# A minibinder against an actinomycete GIY-YIG domain protein

The binder covers a surface of a GIY-YIG domain-containing protein from Actinomycetes that includes a helical face, an adjoining strand and a proline-rich stretch near the C-terminus. It is a 78-residue minibinder that presents mostly strands to this surface.

Target sequence: MTAPAGTVGTVYLIHFDRPYRHAAHYTGWTVDLDTRLAEHAAGRGARLLAVVQAAGIGWRLARTWPGTRSRERQIKKQGGASRFCPLCGVRPHAT

Starting binder: SDKTVTIDAPGVTKDGRVRRVRLRITFEPNGRIIVRAPGARVEVLEDRSPNMFLFRVYSDEGNFIMIVPKSEVLRRLQ

The two are predicted to dock like this:
């Protein structure tokens, strides 16, 4: 099921705590971010996130934008998601 | 007795940008989890996932969702 073209939703960026193969981020789009994140946390809705979880790699929400699916595609196409990710190169805490 | 852990974790505010949130997570002997943050109310949305907590933070600066890997929290209980 897909929302009609032009529907404004939320583009979201997820940052992996360490890379899985070539991937360090996941970009998605949704009309209901809370529901979508709950799906991802349960291992559903994105194969990459499920395999990242299975590899024991934590991930966290890093950024959102308002936009359509076209905005999501633009962000994915640009590549270099680390340039837009405020969590890249940031230590989560000192111990 | 209760066990409490404090972490600084990223949250994404309603403007889509990251801010750091200091969370105090208390594990009660009965398995209940209580989460607190300065100046905010925190609701636990998901704690049954094997890998993640999902929290909603209600604050003066807006409400937002946080995902916190369980491994980060459990590592700190030691």

All structures and binding outcomes here are computational estimates, and none has been measured. Every change is in the binder. Each variant is built on the running best, initially the starting binder, and compared with it.

## Along the target's strand

Val12Glu/Pro69Leu replaces a valine lying against target Leu61, Ala62 and Arg63 and a proline against target Gly58 and Arg60. The variant is predicted to be a far worse binder than the running best. No reliable pose emerges. A charge in a packed site or the loss of proline's rigidity could be responsible.

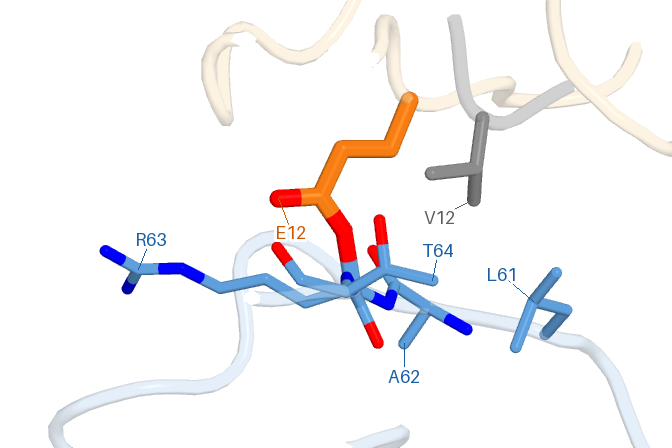
Val12Glu beside target Leu61, Ala62, Arg63 and Thr64, with the old side chain gray, the new one orange and target residues blue. Dashes in these pictures mark polar contacts in a single prediction; some don't hold up in repeat predictions, and the text doesn't count them.

In Pro10Asp/Val18Leu, the proline rests on target Arg60 and Leu87, and the valine on target Ala62, Pro86 and Leu87. The binder carrying both changes roughly matches the running best in predicted binding and is not kept. Asp10 only grazes target Leu87, while Leu18 retains the valine's partners, suggesting room there for a larger hydrophobic side chain.

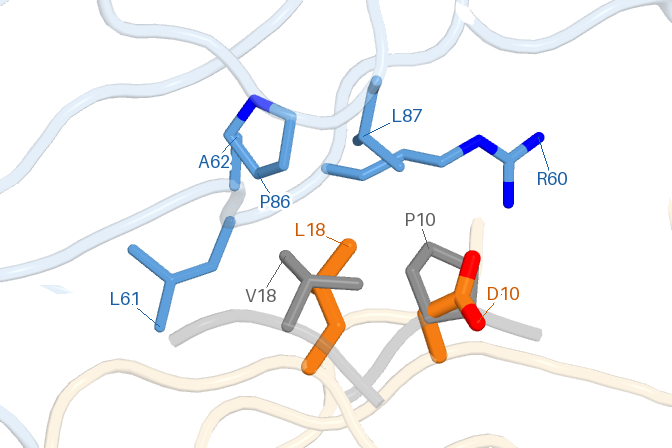
Pro10Asp/Val18Leu with target Arg60, Leu61, Ala62, Pro86 and Leu87.

Val12Ile/Ile67Glu changes the same Val12 along with an isoleucine that contacts target Leu37, Trp59 and Arg60. Predicted affinity is severely compromised, and the binder has no dependable placement. Valine to isoleucine is conservative, so a carboxylate beside the target's leucine and tryptophan is the likelier cause, though neither change is tested alone.

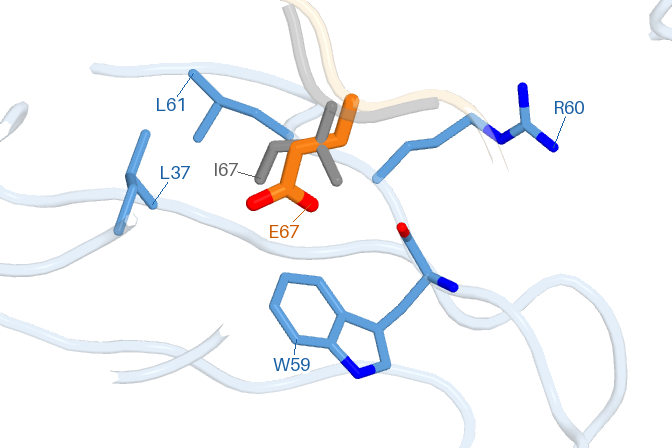
Ile67Glu, laid onto the earlier pose, with target Leu37, Trp59, Arg60 and Leu61.

Val12Tyr/Ile65Glu puts an aromatic ring at position 12 and replaces an isoleucine that sits against target Asp34 and Leu37. The model suggests that the pair greatly loosens binding, and it yields no trustworthy pose. Glu65 may be repelled by target Asp34, although the tyrosine could contribute.

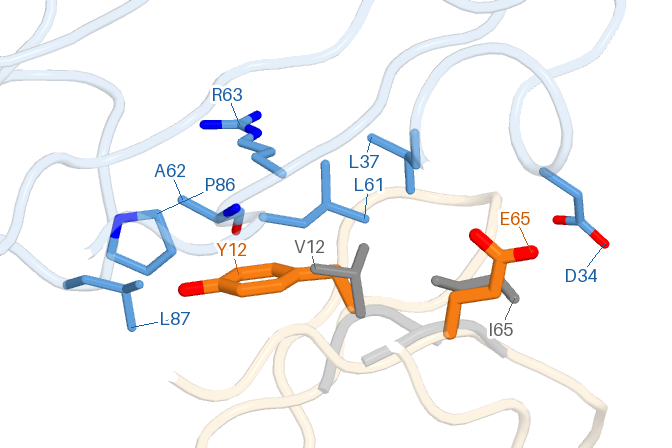
Val12Tyr/Ile65Glu, laid onto the earlier pose, with target residues including Asp34, Leu37, Leu61, Ala62 and Arg63.

Val12Trp/Arg75Glu again enlarges the valine on the target's strand and reverses the charge of an arginine that just brushes target His93. It leaves an about equally good binder in the prediction and is not kept. Trp12 retains the valine's partners and hydrogen-bonds to the backbone of target Leu61, while Glu75 makes no lasting contact. The pose shifts and binder Val18 leaves target Pro86 and Leu87, so gains and losses may cancel. Bulk at position 12 thus seems insufficient to explain the earlier losses.

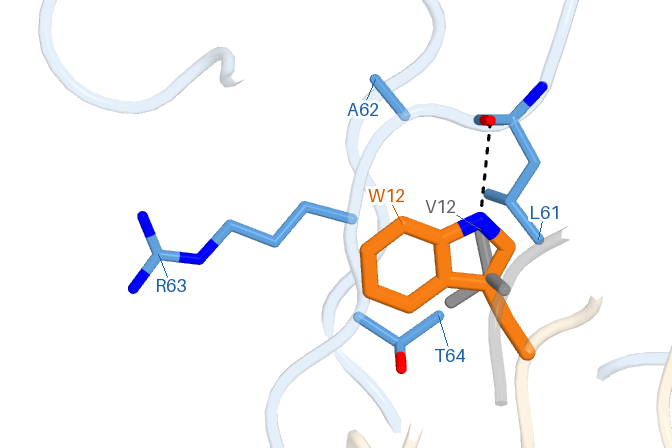
Val12Trp with target Leu61, Ala62, Arg63 and Thr64.

Gly16Pro replaces a glycine whose backbone hydrogen-bonds to that of target Thr64. The takeaway is that predicted binding deteriorates sharply, with no convincing pose. Proline has no amide hydrogen and restricts the backbone, either of which could disrupt this strand.

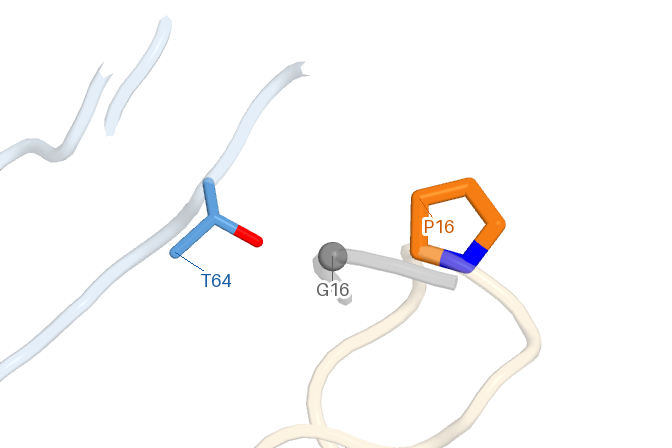
Gly16Pro, laid onto the earlier pose, beside target Thr64.

Gly16Thr/Arg56Asn changes that glycine and an arginine that forms a salt bridge with target Asp34. This variant is a worse predicted binder than the running best, and its placement is uncertain. Neutral asparagine cannot supply the salt bridge, and branched threonine may strain the backbone, but the effects cannot be separated.

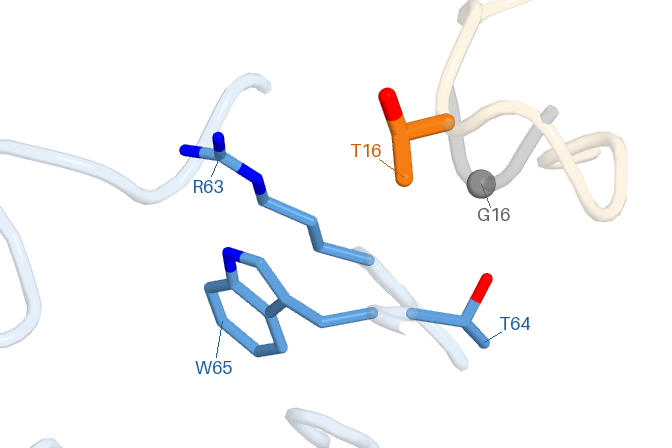
Gly16Thr with target Arg63, Thr64 and Trp65.

## The C-terminal stretch and target Arg60

Arg20Trp replaces an arginine that lies against target Pro92 and hydrogen-bonds to its backbone. The binder carrying it outperforms the running best in predicted binding and takes its place. Trp20 gives up the hydrogen bond and settles on target Leu87 and Val90. A broad ring probably covers this nonpolar patch better than a flexible, charged side chain does.

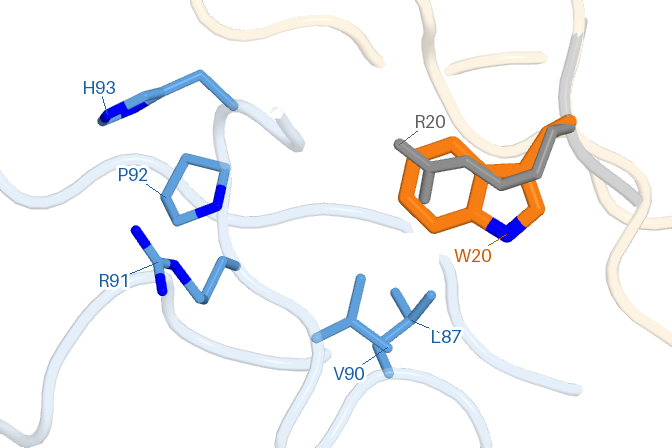
Arg20Trp with target Leu87, Val90, Arg91, Pro92 and His93.

Ala9Asn/Glu46His changes two residues with no persistent target contact. Predicted affinity is improved, and both changes are carried forward. Asn9 hydrogen-bonds to target Arg60, His46 stays clear of the target, and binder Leu54 moves from target Leu37 to Ala41. The new hydrogen bond is a plausible reason, but removing the glutamate's charge may matter too.

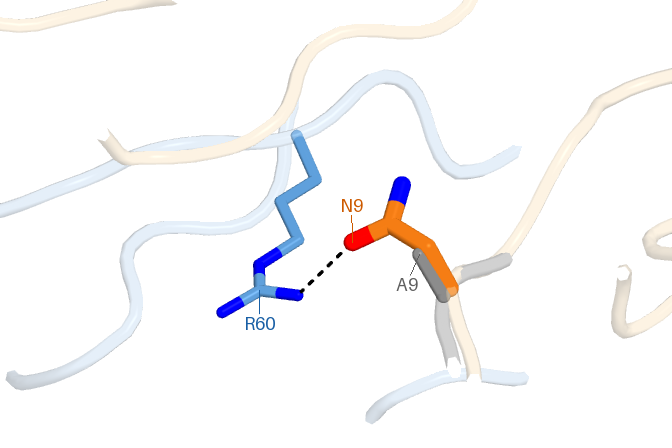
Ala9Asn beside target Arg60.

## Where helix and strand meet

Ile65Thr shortens the isoleucine lying against target Asp34 and Leu37. The modeled complex suggests essentially no change in binding, so Ile65 stays. Thr65 hydrogen-bonds to target Asp34 but loses the packing, apparently an even trade. A neutral hydroxyl can pair with that aspartate, whereas the glutamate tried earlier would share its charge.

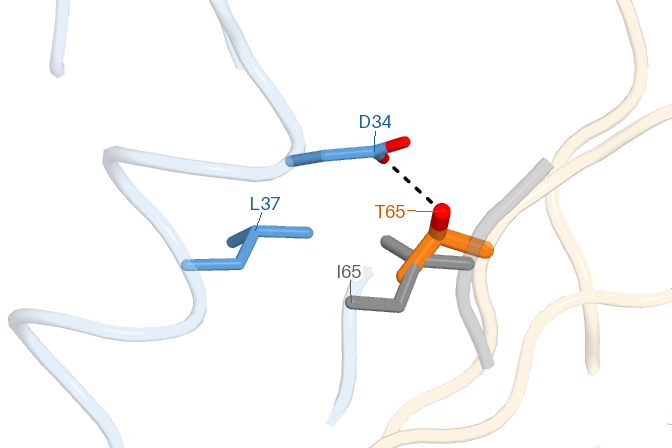
Ile65Thr with target Asp34 and Leu37.

Gly16Asp/Ile67Thr replaces the glycine bonded to target Thr64 and the isoleucine now resting on target Leu37 and Trp59. It leaves a stronger predicted binder, which becomes the running best. Asp16 forms a salt bridge with target Arg63. Thr67 lies against target Trp59 and hydrogen-bonds to the strand's backbone, while binder Val12 moves toward target Pro86 and Leu87. Either change could help, since aspartate complements the arginine and threonine adds a hydroxyl without glutamate's charge. Position 16 evidently need not be glycine.

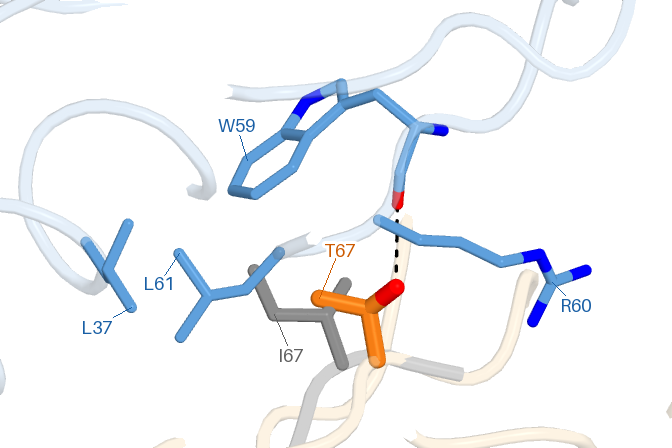
Ile67Thr with target Leu37, Trp59, Arg60 and Leu61.

Thr13Val/Leu45Ile alters a threonine with no regular target contact and a leucine that only skims target Asp34. Here predicted binding improves, and both changes are kept. Neither new side chain holds a contact, so direct interactions do not explain the gain. Binder Pro10 acquires a backbone hydrogen bond to target Arg60 and packing on Leu87, and binder Asp16 moves from target Arg63 to Pro86, hinting at a subtle reseating.

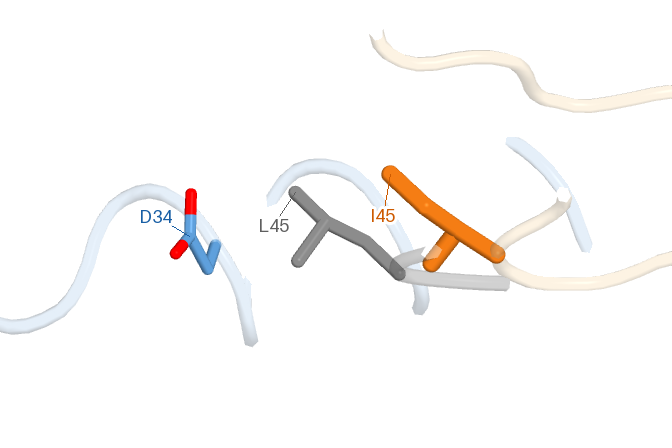
Leu45Ile near target Asp34.

## The binder's first strand and the central contacts

Pro10Val replaces a proline that now touches target Arg60, Leu87, Val90 and Pro92. The variant is predicted to be a far worse binder than the running best. Val10 keeps the backbone hydrogen bond but no longer packs against target Arg60 or Leu87. The ring appears to fit this seating closely. Aspartate was tolerated here in the starting design, alongside Val18Leu, so the preference may depend on context.

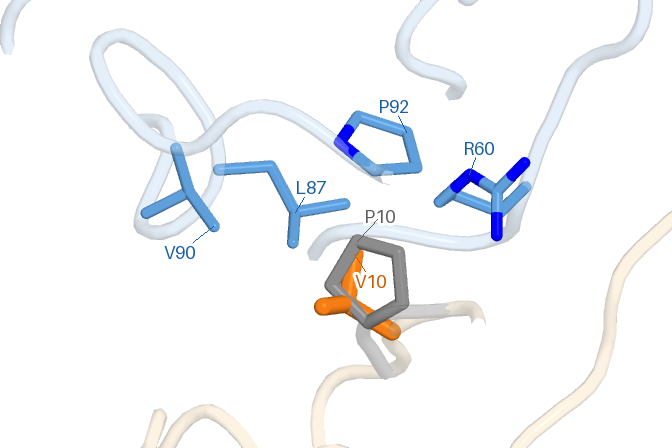
Pro10Val with target Arg60, Leu87, Val90 and Pro92.

Asp15Pro/Met66Ala changes a loop aspartate with no stable target contact and a methionine lying against target Arg60. This binder falls far short of the running best in predicted binding, and no credible pose is found. Alanine may leave a gap beside the arginine, or proline may distort the loop.

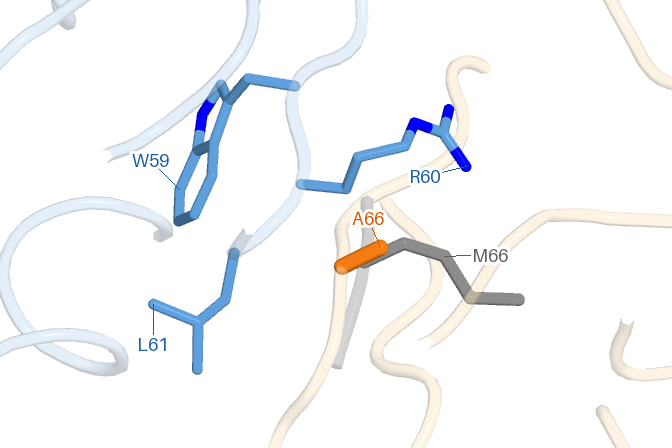
Met66Ala with target Trp59, Arg60 and Leu61.

Asp8Thr replaces an aspartate resting on target His93. Predicted affinity is heavily compromised. Thr8 only brushes target Pro92, the pose shifts, and binder Pro10 loses its hydrogen bond to target Arg60. Binder Pro10 and Val18 also leave target Val90. Branching next to the backbone may upset how this strand sits.

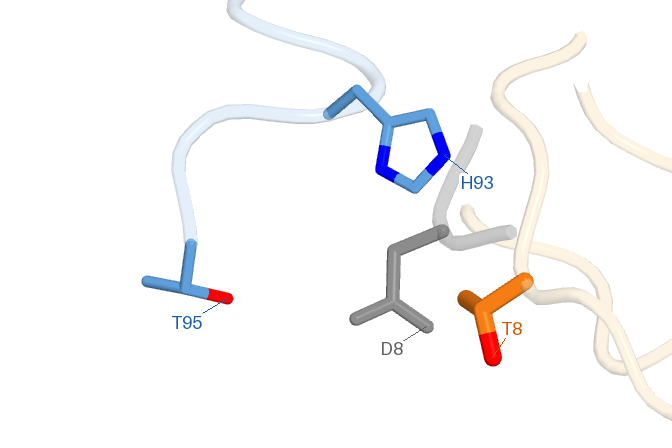
Asp8Thr with target His93 and Thr95.

Gly11Pro/Leu54Ile changes a glycine with no consistent target contact and a leucine against target Ala38 and Ala41. The modeled complex suggests much looser binding. Pro11 grazes target Leu87, and Ile54 retains only target Ala41. The pose moves and binder Asn9 and Pro10 lose their hydrogen bonds to target Arg60, perhaps because the added proline reshapes their strand.

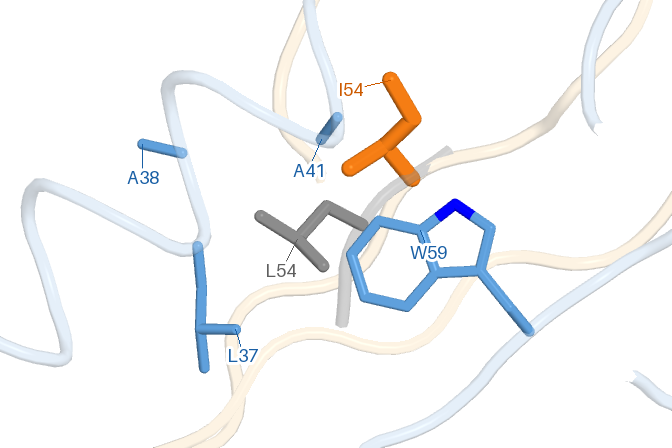
Leu54Ile with target Leu37, Ala38, Ala41 and Trp59.

Gly11Pro/Arg56Lys pairs the same glycine change with a replacement of the arginine that bridges to target Asp34. It leaves a far weaker predicted binder. Lys56 preserves the salt bridge and Pro11 forms a backbone hydrogen bond to target Arg60, but binder Asn9 and Pro10 again lose theirs. This repeated loss points to Gly11Pro, though it is never tested alone.

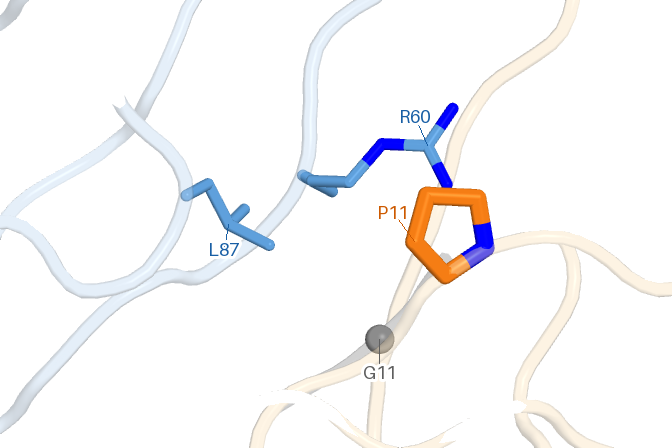
Gly11Pro with target Arg60 and Leu87.

Asp8Leu returns to the aspartate on target His93. In the prediction, binding holds about steady, and Asp8 stays. Leu8 only lightly touches target Pro92 and His93. The negative charge therefore seems dispensable, and the loss with threonine more likely reflects shape, since leucine, like aspartate, branches farther from the backbone.

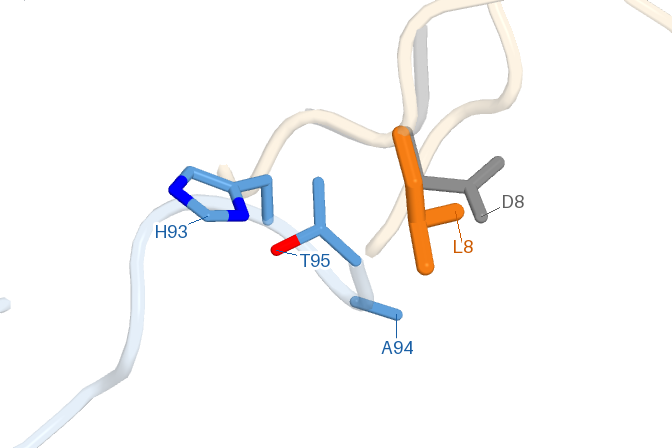
Asp8Leu with target His93, Ala94 and Thr95.

## The whole interface

The best design carries Ala9Asn/Thr13Val/Gly16Asp/Arg20Trp/Leu45Ile/Glu46His/Ile67Thr. It is predicted to bind far better than the starting binder, with a confidently modeled interface.

Final binder: SDKTVTIDNPGVVKDDRVRWVRLRITFEPNGRIIVRAPGARVEVIHDRSPNMFLFRVYSDEGNFIMTVPKSEVLRRLQ

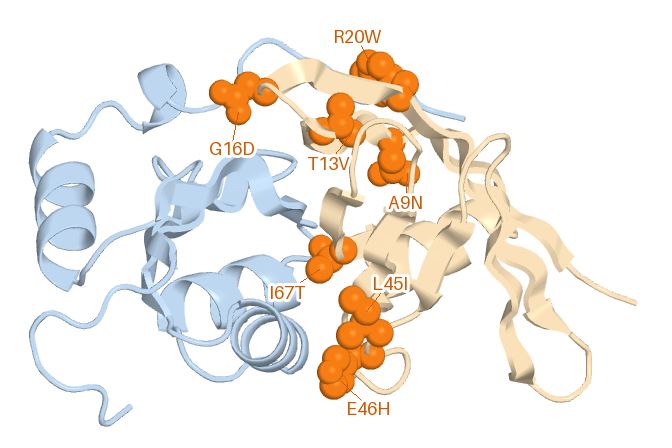
The final complex, with the target pale blue, the binder pale orange and side chains that differ from the start as orange spheres.

The predictions favor nonpolar cover for the target's C-terminal stretch, from Pro86 to Pro92, supplied by binder Pro10, Val12, Val18 and Trp20. Tryptophan at position 20, which finally rests on target Val90, Arg91 and Pro92, is the only gain traced to a single change.

Along the target's strand, they favor hydrogen bonding backed by close packing. Binder Asn9 and Pro10 bond to target Arg60, Met66 lies against it, and the backbones of binder Ile65 and Thr67 pair with target Leu61 and Trp59. On the helical face, they favor a positive charge at binder position 56 opposite target Asp34, with binder Leu54 over target Ala38 and Ala41. Position 65 accepts isoleucine or threonine.

The predictions disfavor proline at binder position 16, valine at 10 in the final seating, and threonine at 8. On evidence from paired changes only, they also argue against proline at 11, glutamate at 12, 65 or 67, and the combinations Gly16Thr/Arg56Asn and Asp15Pro/Met66Ala.